The surface this binder covers on small ribosomal subunit protein bS16 consists of an exposed strand, the end of a neighbouring helix and the loops beside them.

The target sequence: MIKLRLKRFGKKRAACYRIVAINSRDRRDGRPLEELGFYDPIKDETRLKVDAIVKRLKDGAQPSDTVRRILEKANVFEQVKA

The starting design, a 69-residue minibinder: MTIIKGDYLIIQTPIGNTFVIPRRSLESLRRVLSRLERELRDPSGAKAIEMRRIIRTVKSYIKEVERHQ

Backbone model:
Amino acid sequence: MIKLRLKRFGKKRAACYRIVAINSRDRRDGRPLEELGFYDPIKDETRLKVDAIVKRLKDGAQPSDTVRRILEKANVFEQVKA
Amino acid sequence: MTIIKGDYLIIQTPIGNTFVIPRRSLESLRRVLSRLERELRDPSGAKAIEMRRIIRTVKSYIKEVERHQ
Repeated sequence: MIKLRLKRFGKKRAACYRIVAINSRDRRDGRPLEELGFYDPIKDETRLKVDAIVKRLKDGAQPSDTVRRILEKANVFEQVKA
Repeated sequence: MTIIKGDYLIIQTPIGNTFVIPRRSLESLRRVLSRLERELRDPSGAKAIEMRRIIRTVKSYIKEVERHQ
């Protein structure tokens, strides 16, 4: 099963998050299959590779609750319907 | 394409990238604009074109907000 989740990076006081696709059954250090965007909570900035995200969602990928909220904020699910 | 949703300006590019930018205040918009312009100073080809589109959109939105003050 492919999951879409946040992966923390950056410095201790400047944490940012990558939005990544991972295989939930992959035990190899949890290395992502694809980087799909990033979210900077300090700057309140989000950047998404929407074409790639839509493809993953159509293939049955399951976003975490936090990723789902980010995608709703960015109007991504309306693009899945198209 | 540009969408206004709540406290955010949502900018979609032809390549399929989406930028979600806070629009709560002119100060936050100007900070975002400054960050985007700094990124453009280290451009690669296609990213520079996309970044200029985003920058132009943010500038246009700031002007619209300023006209209504």

At the outset, the binder's third strand pairs with the target backbone: its G16, T18 and V20 hydrogen-bond to the stretch from target T46 to D51. Its first two strands reach target E72, K73 and A74, while its first helix faces target K43, E45 and R47. All structures and binding effects here come from computation rather than experiment. Each candidate makes one or more swaps in the incumbent, the best binder so far, and is compared with it.

Q: What happens with K to I at position 5, in the first strand?

A: The swap is predicted to weaken binding greatly. Binder K5 hydrogen-bonds to the backbone of target E72, which an isoleucine side chain cannot do, and the candidate has no reliable placement. This spot probably prefers a polar group.

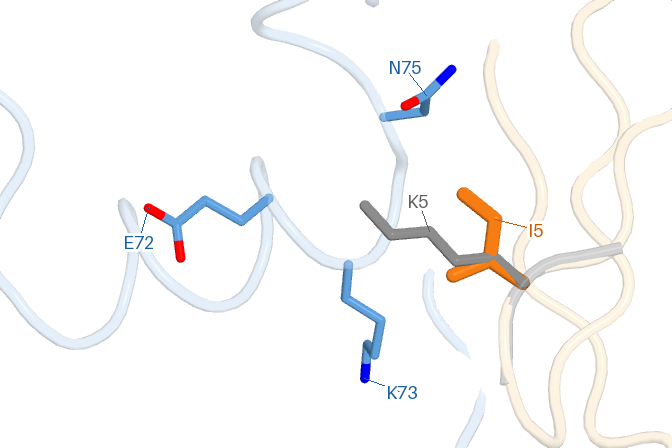
K to I at position 5, overlaid on the incumbent's pose near target E72, K73 and N75, with the old side chain gray, the new one orange and target residues blue. Throughout, dashed lines are the polar contacts of just the one model drawn; a bond that most other predictions lack is treated as absent in the text.

Q: How about I to K at position 3 with Y to I at position 8, in the first and second strands?

A: Together they are predicted to strengthen binding, and this candidate becomes the incumbent. Position 3 only grazes target N75 either way. Position 8 gives up target D44, hydrogen bond included, but stays against K73. Binder K5 gains a bond to the target K73 backbone, and binder R35 leaves the like-charged target K43. These shifts may help, though neither swap can be credited alone.

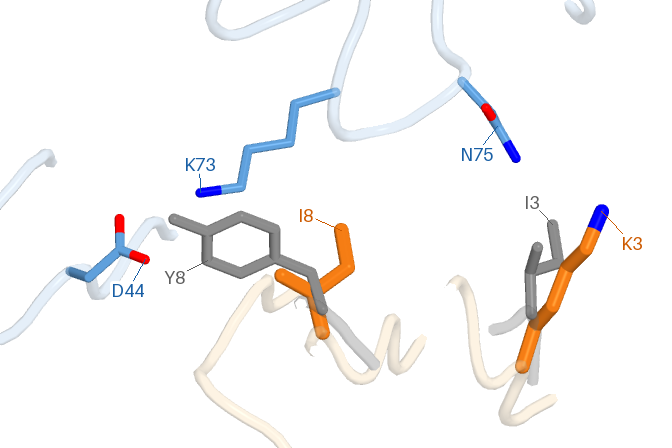
Y to I at position 8 and I to K at position 3, with target D44, K73 and N75.

Q: What does S to N at position 28, in the first helix, do?

A: Predicted binding weakens sharply. The serine sits against target E45 and hydrogen-bonds to it; with asparagine, no dependable complex emerges. Both are polar, so size may be the problem.

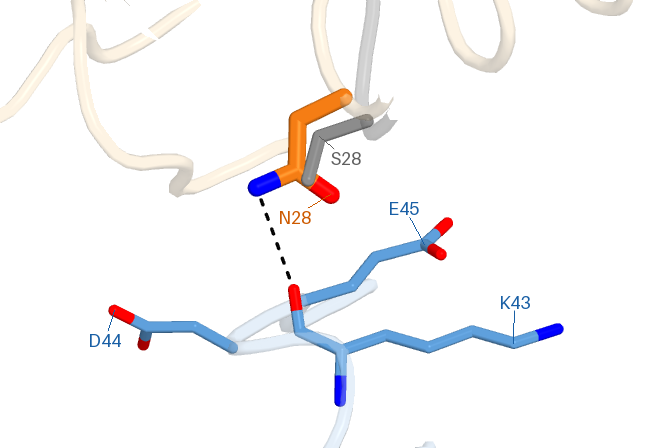
S to N at position 28, beside target K43, D44 and E45.

Q: And S to R at position 28 with R to E at position 35, in the same helix?

A: This pair is also predicted to weaken binding greatly. The charges look complementary, since position 28 faces target E45 and binder R35 lies against target R47. Yet the binder cannot be placed with confidence. Crowding at position 28 would fit both replacements tried there, but position 35 may contribute.

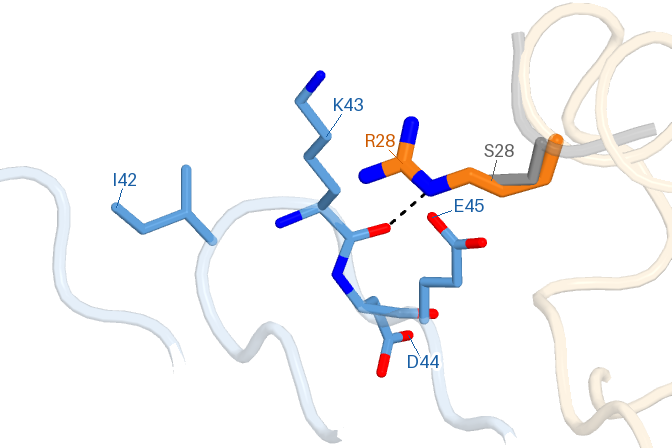
S to R at position 28, beside target I42, K43, D44 and E45.

Q: What follows from V to L at position 20, in the third strand?

A: It is predicted to strengthen binding, and the swap is carried forward. The backbone bond to target T46 remains. Where the valine side chain meets only target A74, leucine also reaches T46 and K73. Fuller nonpolar packing apparently outweighs the loss of contacts made by binder I10 and E27.

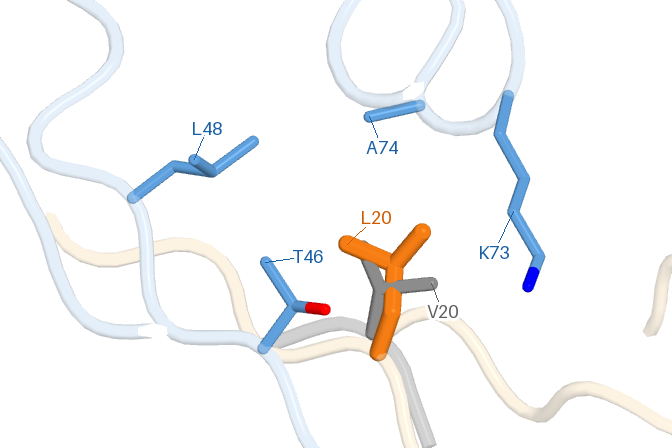
V to L at position 20, among target T46, L48, K73 and A74.

Q: Suppose we combine K to R at position 5 with F to M at position 19, in the third strand?

A: The combination is predicted to weaken binding. Arginine keeps lysine's hydrogen bond to target N75 but loses the one to the K73 backbone. Methionine rests on target R47 as phenylalanine does, while binder L20 slips off target T46. Either swap could be responsible.

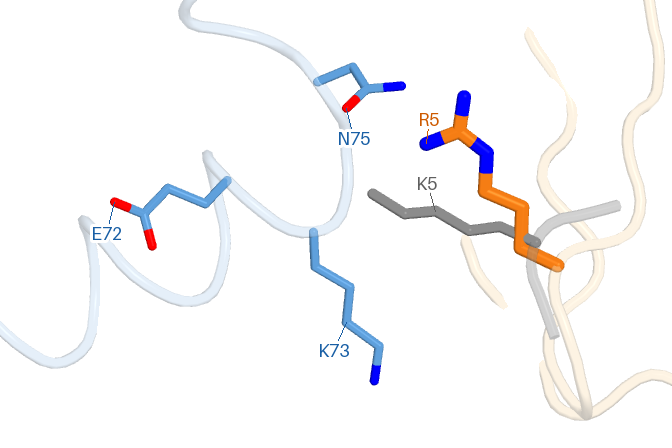
K to R at position 5, near target E72, K73 and N75.

Q: What of L to K at position 9 with T to I at position 18, in the second and third strands?

A: A large weakening of binding is predicted, with no trustworthy bound arrangement. Binder T18 pairs with the backbone of target L48 and touches V50, whereas binder L9 has no lasting target contact. Lysine might disturb the binder's own fold, or isoleucine might fit poorly; this candidate cannot tell us which.

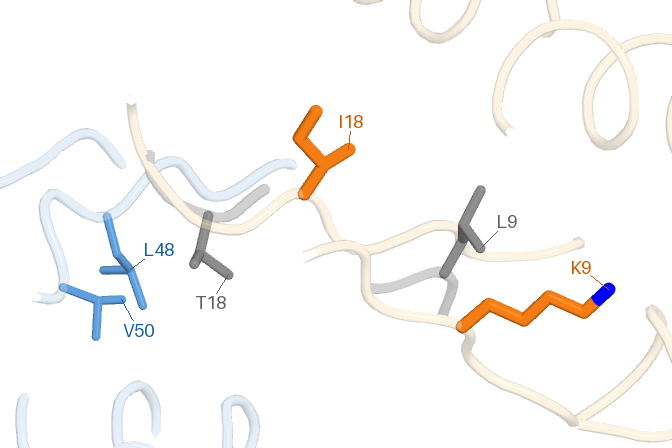
T to I at position 18 and L to K at position 9, overlaid on the incumbent's pose with target L48 and V50.

Q: How does F to I at position 19 fare?

A: It is predicted to weaken binding. Isoleucine still touches target R47, but binder S28 loses its hydrogen bond and packing with target E45. A flat ring may lie better along arginine and so help hold the binder's helix in place.

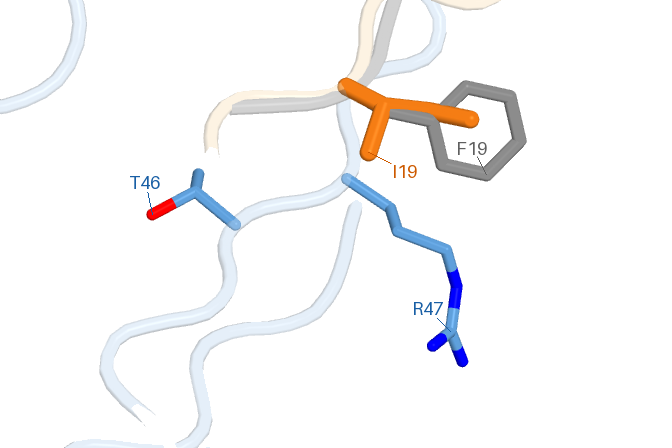
F to I at position 19, with target T46 and R47.

Q: What about I to R at position 21, further along the third strand?

A: Binding is predicted to weaken severely. Isoleucine leans on target E45, which might seem a natural partner for arginine, but the candidate finds no convincing position. Perhaps the long, charged side chain disrupts local packing.

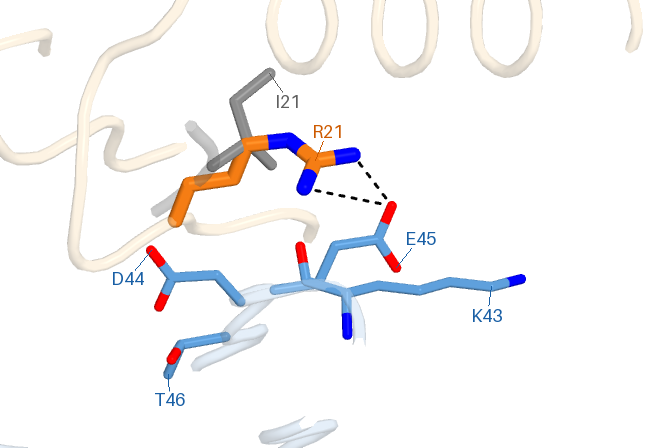
I to R at position 21, near target K43, D44, E45 and T46.

Q: Where does K to H at position 5 with L to N at position 20 lead?

A: It leads to much weaker predicted binding and an uncertain placement. In the incumbent, K5 bonds to target K73 and N75, and L20 nestles among target T46, K73 and A74. Burying a polar amide in leucine's place is plausibly costly, though histidine may share the blame.

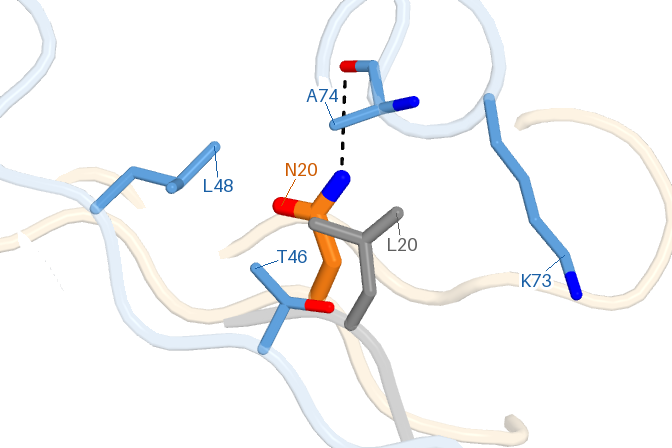
L to N at position 20, among target T46, L48, K73 and A74.

Q: What if G to E at position 16, in the third strand, accompanies R to Y at position 31, in the first helix?

A: The pair is predicted to weaken binding greatly, leaving no reliable complex. Binder G16 pairs with the backbone of target V50, and binder R31 forms a salt bridge with target E45. Glutamate may crowd the strand pairing, and tyrosine lacks the charge for that bridge, but their effects cannot be separated.

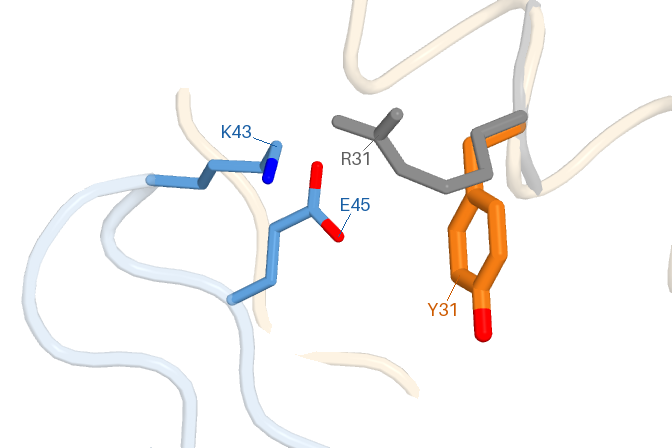
R to Y at position 31, overlaid on the incumbent's pose with target K43 and E45.

Q: What does T to L at position 18 do?

A: It is predicted to strengthen binding greatly, giving a new incumbent. Leucine keeps the backbone bond to target L48 and extends side-chain contact from V50 alone to L48 and A74, suggesting that this hydrophobic patch suits it better than small, polar threonine. Binder Q12 also gains contact with target V50 and a hydrogen bond to Q79, and binder G16 pairs with target D51.

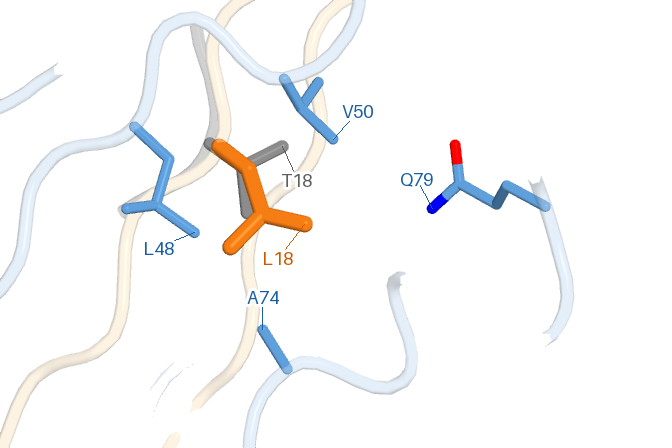
T to L at position 18, with target L48, V50, A74 and Q79.

Q: How about L to K at position 20 with R to M at position 31?

A: Predicted binding weakens drastically, and the binder's position becomes unclear. Lysine brings a charge where leucine fits against target T46, K73 and A74, while methionine forfeits the salt bridge to target E45. Either could explain the result.

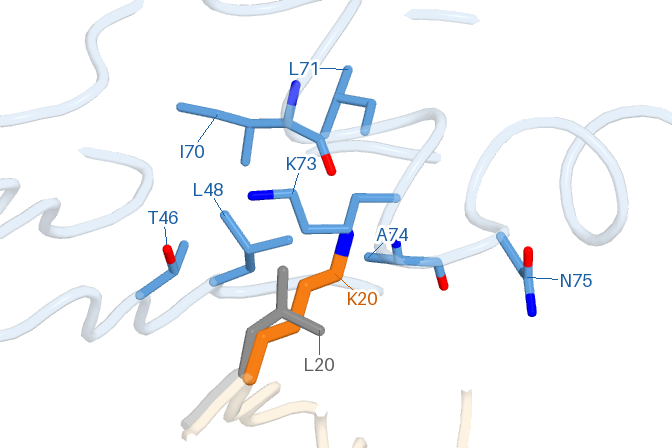
L to K at position 20, overlaid on the incumbent's pose near target T46, L48, K73 and A74.

Q: What comes of Q to E at position 12, in the second strand?

A: The swap is predicted to weaken binding. Glutamate retains the hydrogen bond to target Q79 but leaves V50, and binder K5 loses its bond to target N75. A charge may be less welcome than a neutral amide beside the hydrophobic patch.

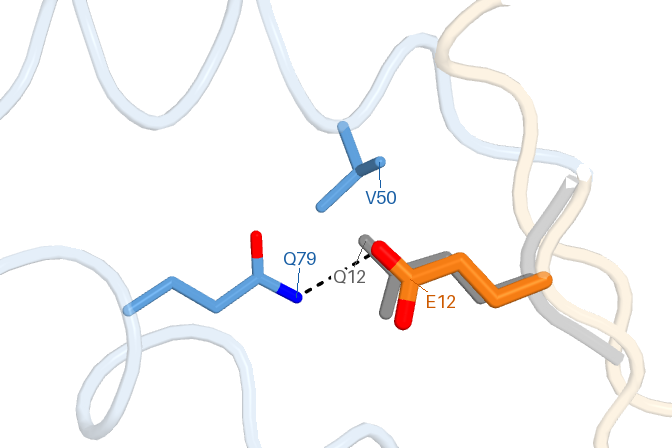
Q to E at position 12, with target V50 and Q79.

Q: And Q to H at position 12?

A: This too is predicted to weaken binding. Histidine keeps target V50 but drops the bond to Q79, while binder G16 loses target D51 and binder L18 loses target A74. Glutamine seems to suit the site because it packs and hydrogen-bonds at once.

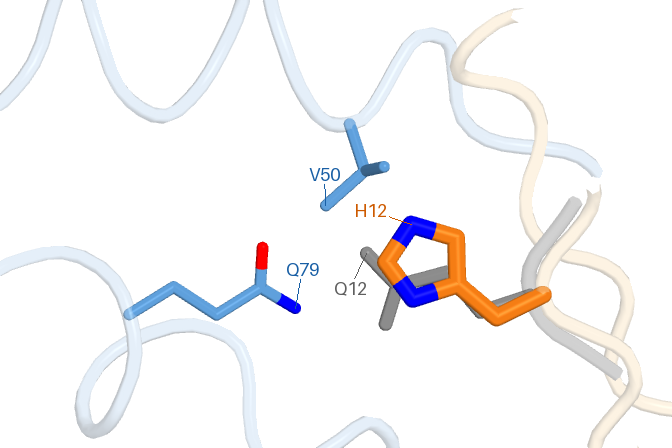
Q to H at position 12, with target V50 and Q79.

Q: What happens with I to S at position 8 and L to F at position 18?

A: They are predicted to weaken binding by a wide margin. Serine loses isoleucine's faint contact with target D44 and K73. Phenylalanine meets the same residues as leucine, but binder K5 loses its hydrogen bonds and binder Q12 leaves target V50. The ring may displace its neighbours, or serine may support them less well.

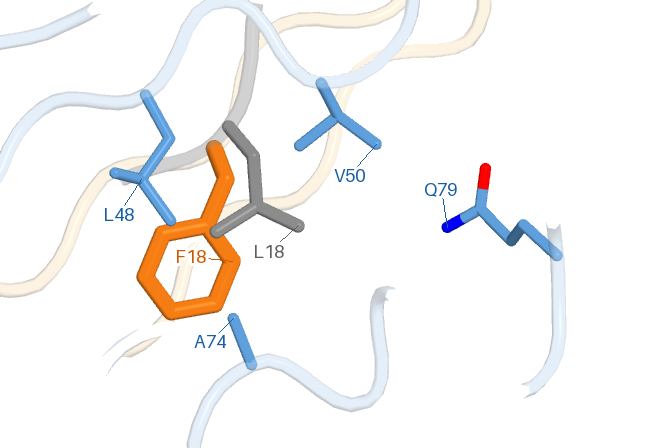
L to F at position 18, with target L48, V50, A74 and Q79.

Q: How does L to G at position 18 compare?

A: Weaker binding is predicted. The backbone bond to target L48 survives, but side-chain packing against L48, V50 and A74 disappears, as do the hydrogen bonds of binder K5. This suggests that leucine adds something strand pairing alone cannot supply.

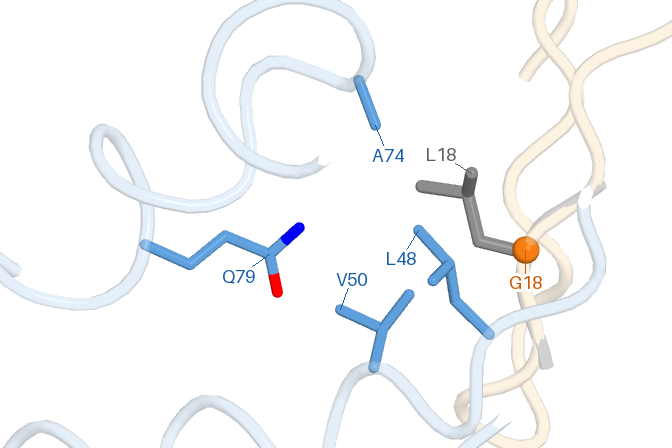
L to G at position 18, with target L48, V50, A74 and Q79.

Q: What does K to N at position 5 do?

A: Predicted binding is about unchanged, so the incumbent stays. Asparagine keeps the bond to the target K73 backbone and loses the one to N75. Since isoleucine fares so poorly here, donating a hydrogen bond to the backbone probably matters more than positive charge.

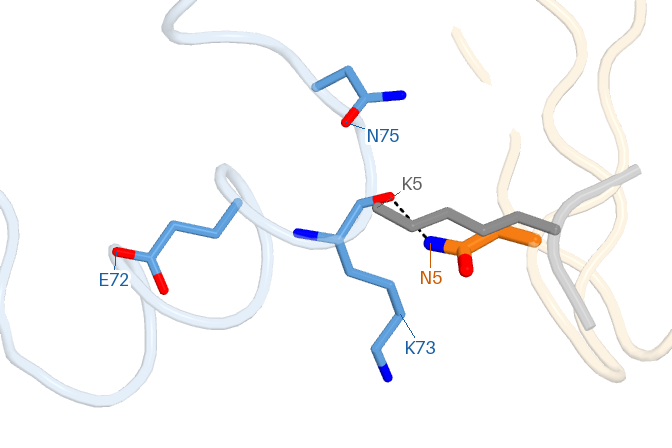
K to N at position 5, near target E72, K73 and N75.

The best design overall: MTKIKGDILIIQTPIGNLFLIPRRSLESLRRVLSRLERELRDPSGAKAIEMRRIIRTVKSYIKEVERHQ

It carries I to K at position 3, Y to I at position 8, T to L at position 18 and V to L at position 20. Together these are predicted to strengthen binding greatly over the start, with a confidently modelled interface.

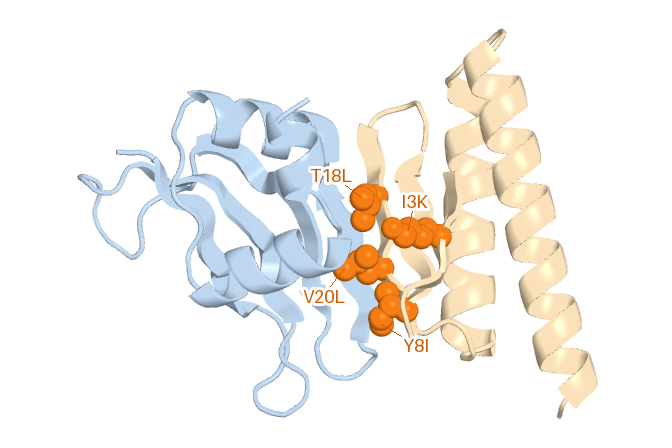
The whole final complex, with the target pale blue, the binder pale orange and side chains that differ from the start as orange spheres.

For this target, the predictions favor a strand that pairs through binder positions 16, 18 and 20, with leucines at 18 and 20 covering target T46, L48, V50, K73 and A74. Around that core, they favor a binder with phenylalanine at 19 against target R47, glutamine at 12 between target V50 and Q79, and a hydrogen-bond donor such as lysine or asparagine at 5. Target E45 appears best served by a small serine at binder position 28 and, less certainly, arginine at 31.

They disfavor isoleucine at binder position 5, a missing side chain at 18, larger residues at 28 and arginine at 21, even with an opposite charge nearby. Glutamate at 16, an aromatic ring at 18 and polar or charged residues at 20 also look best avoided, although that evidence comes only from paired swaps.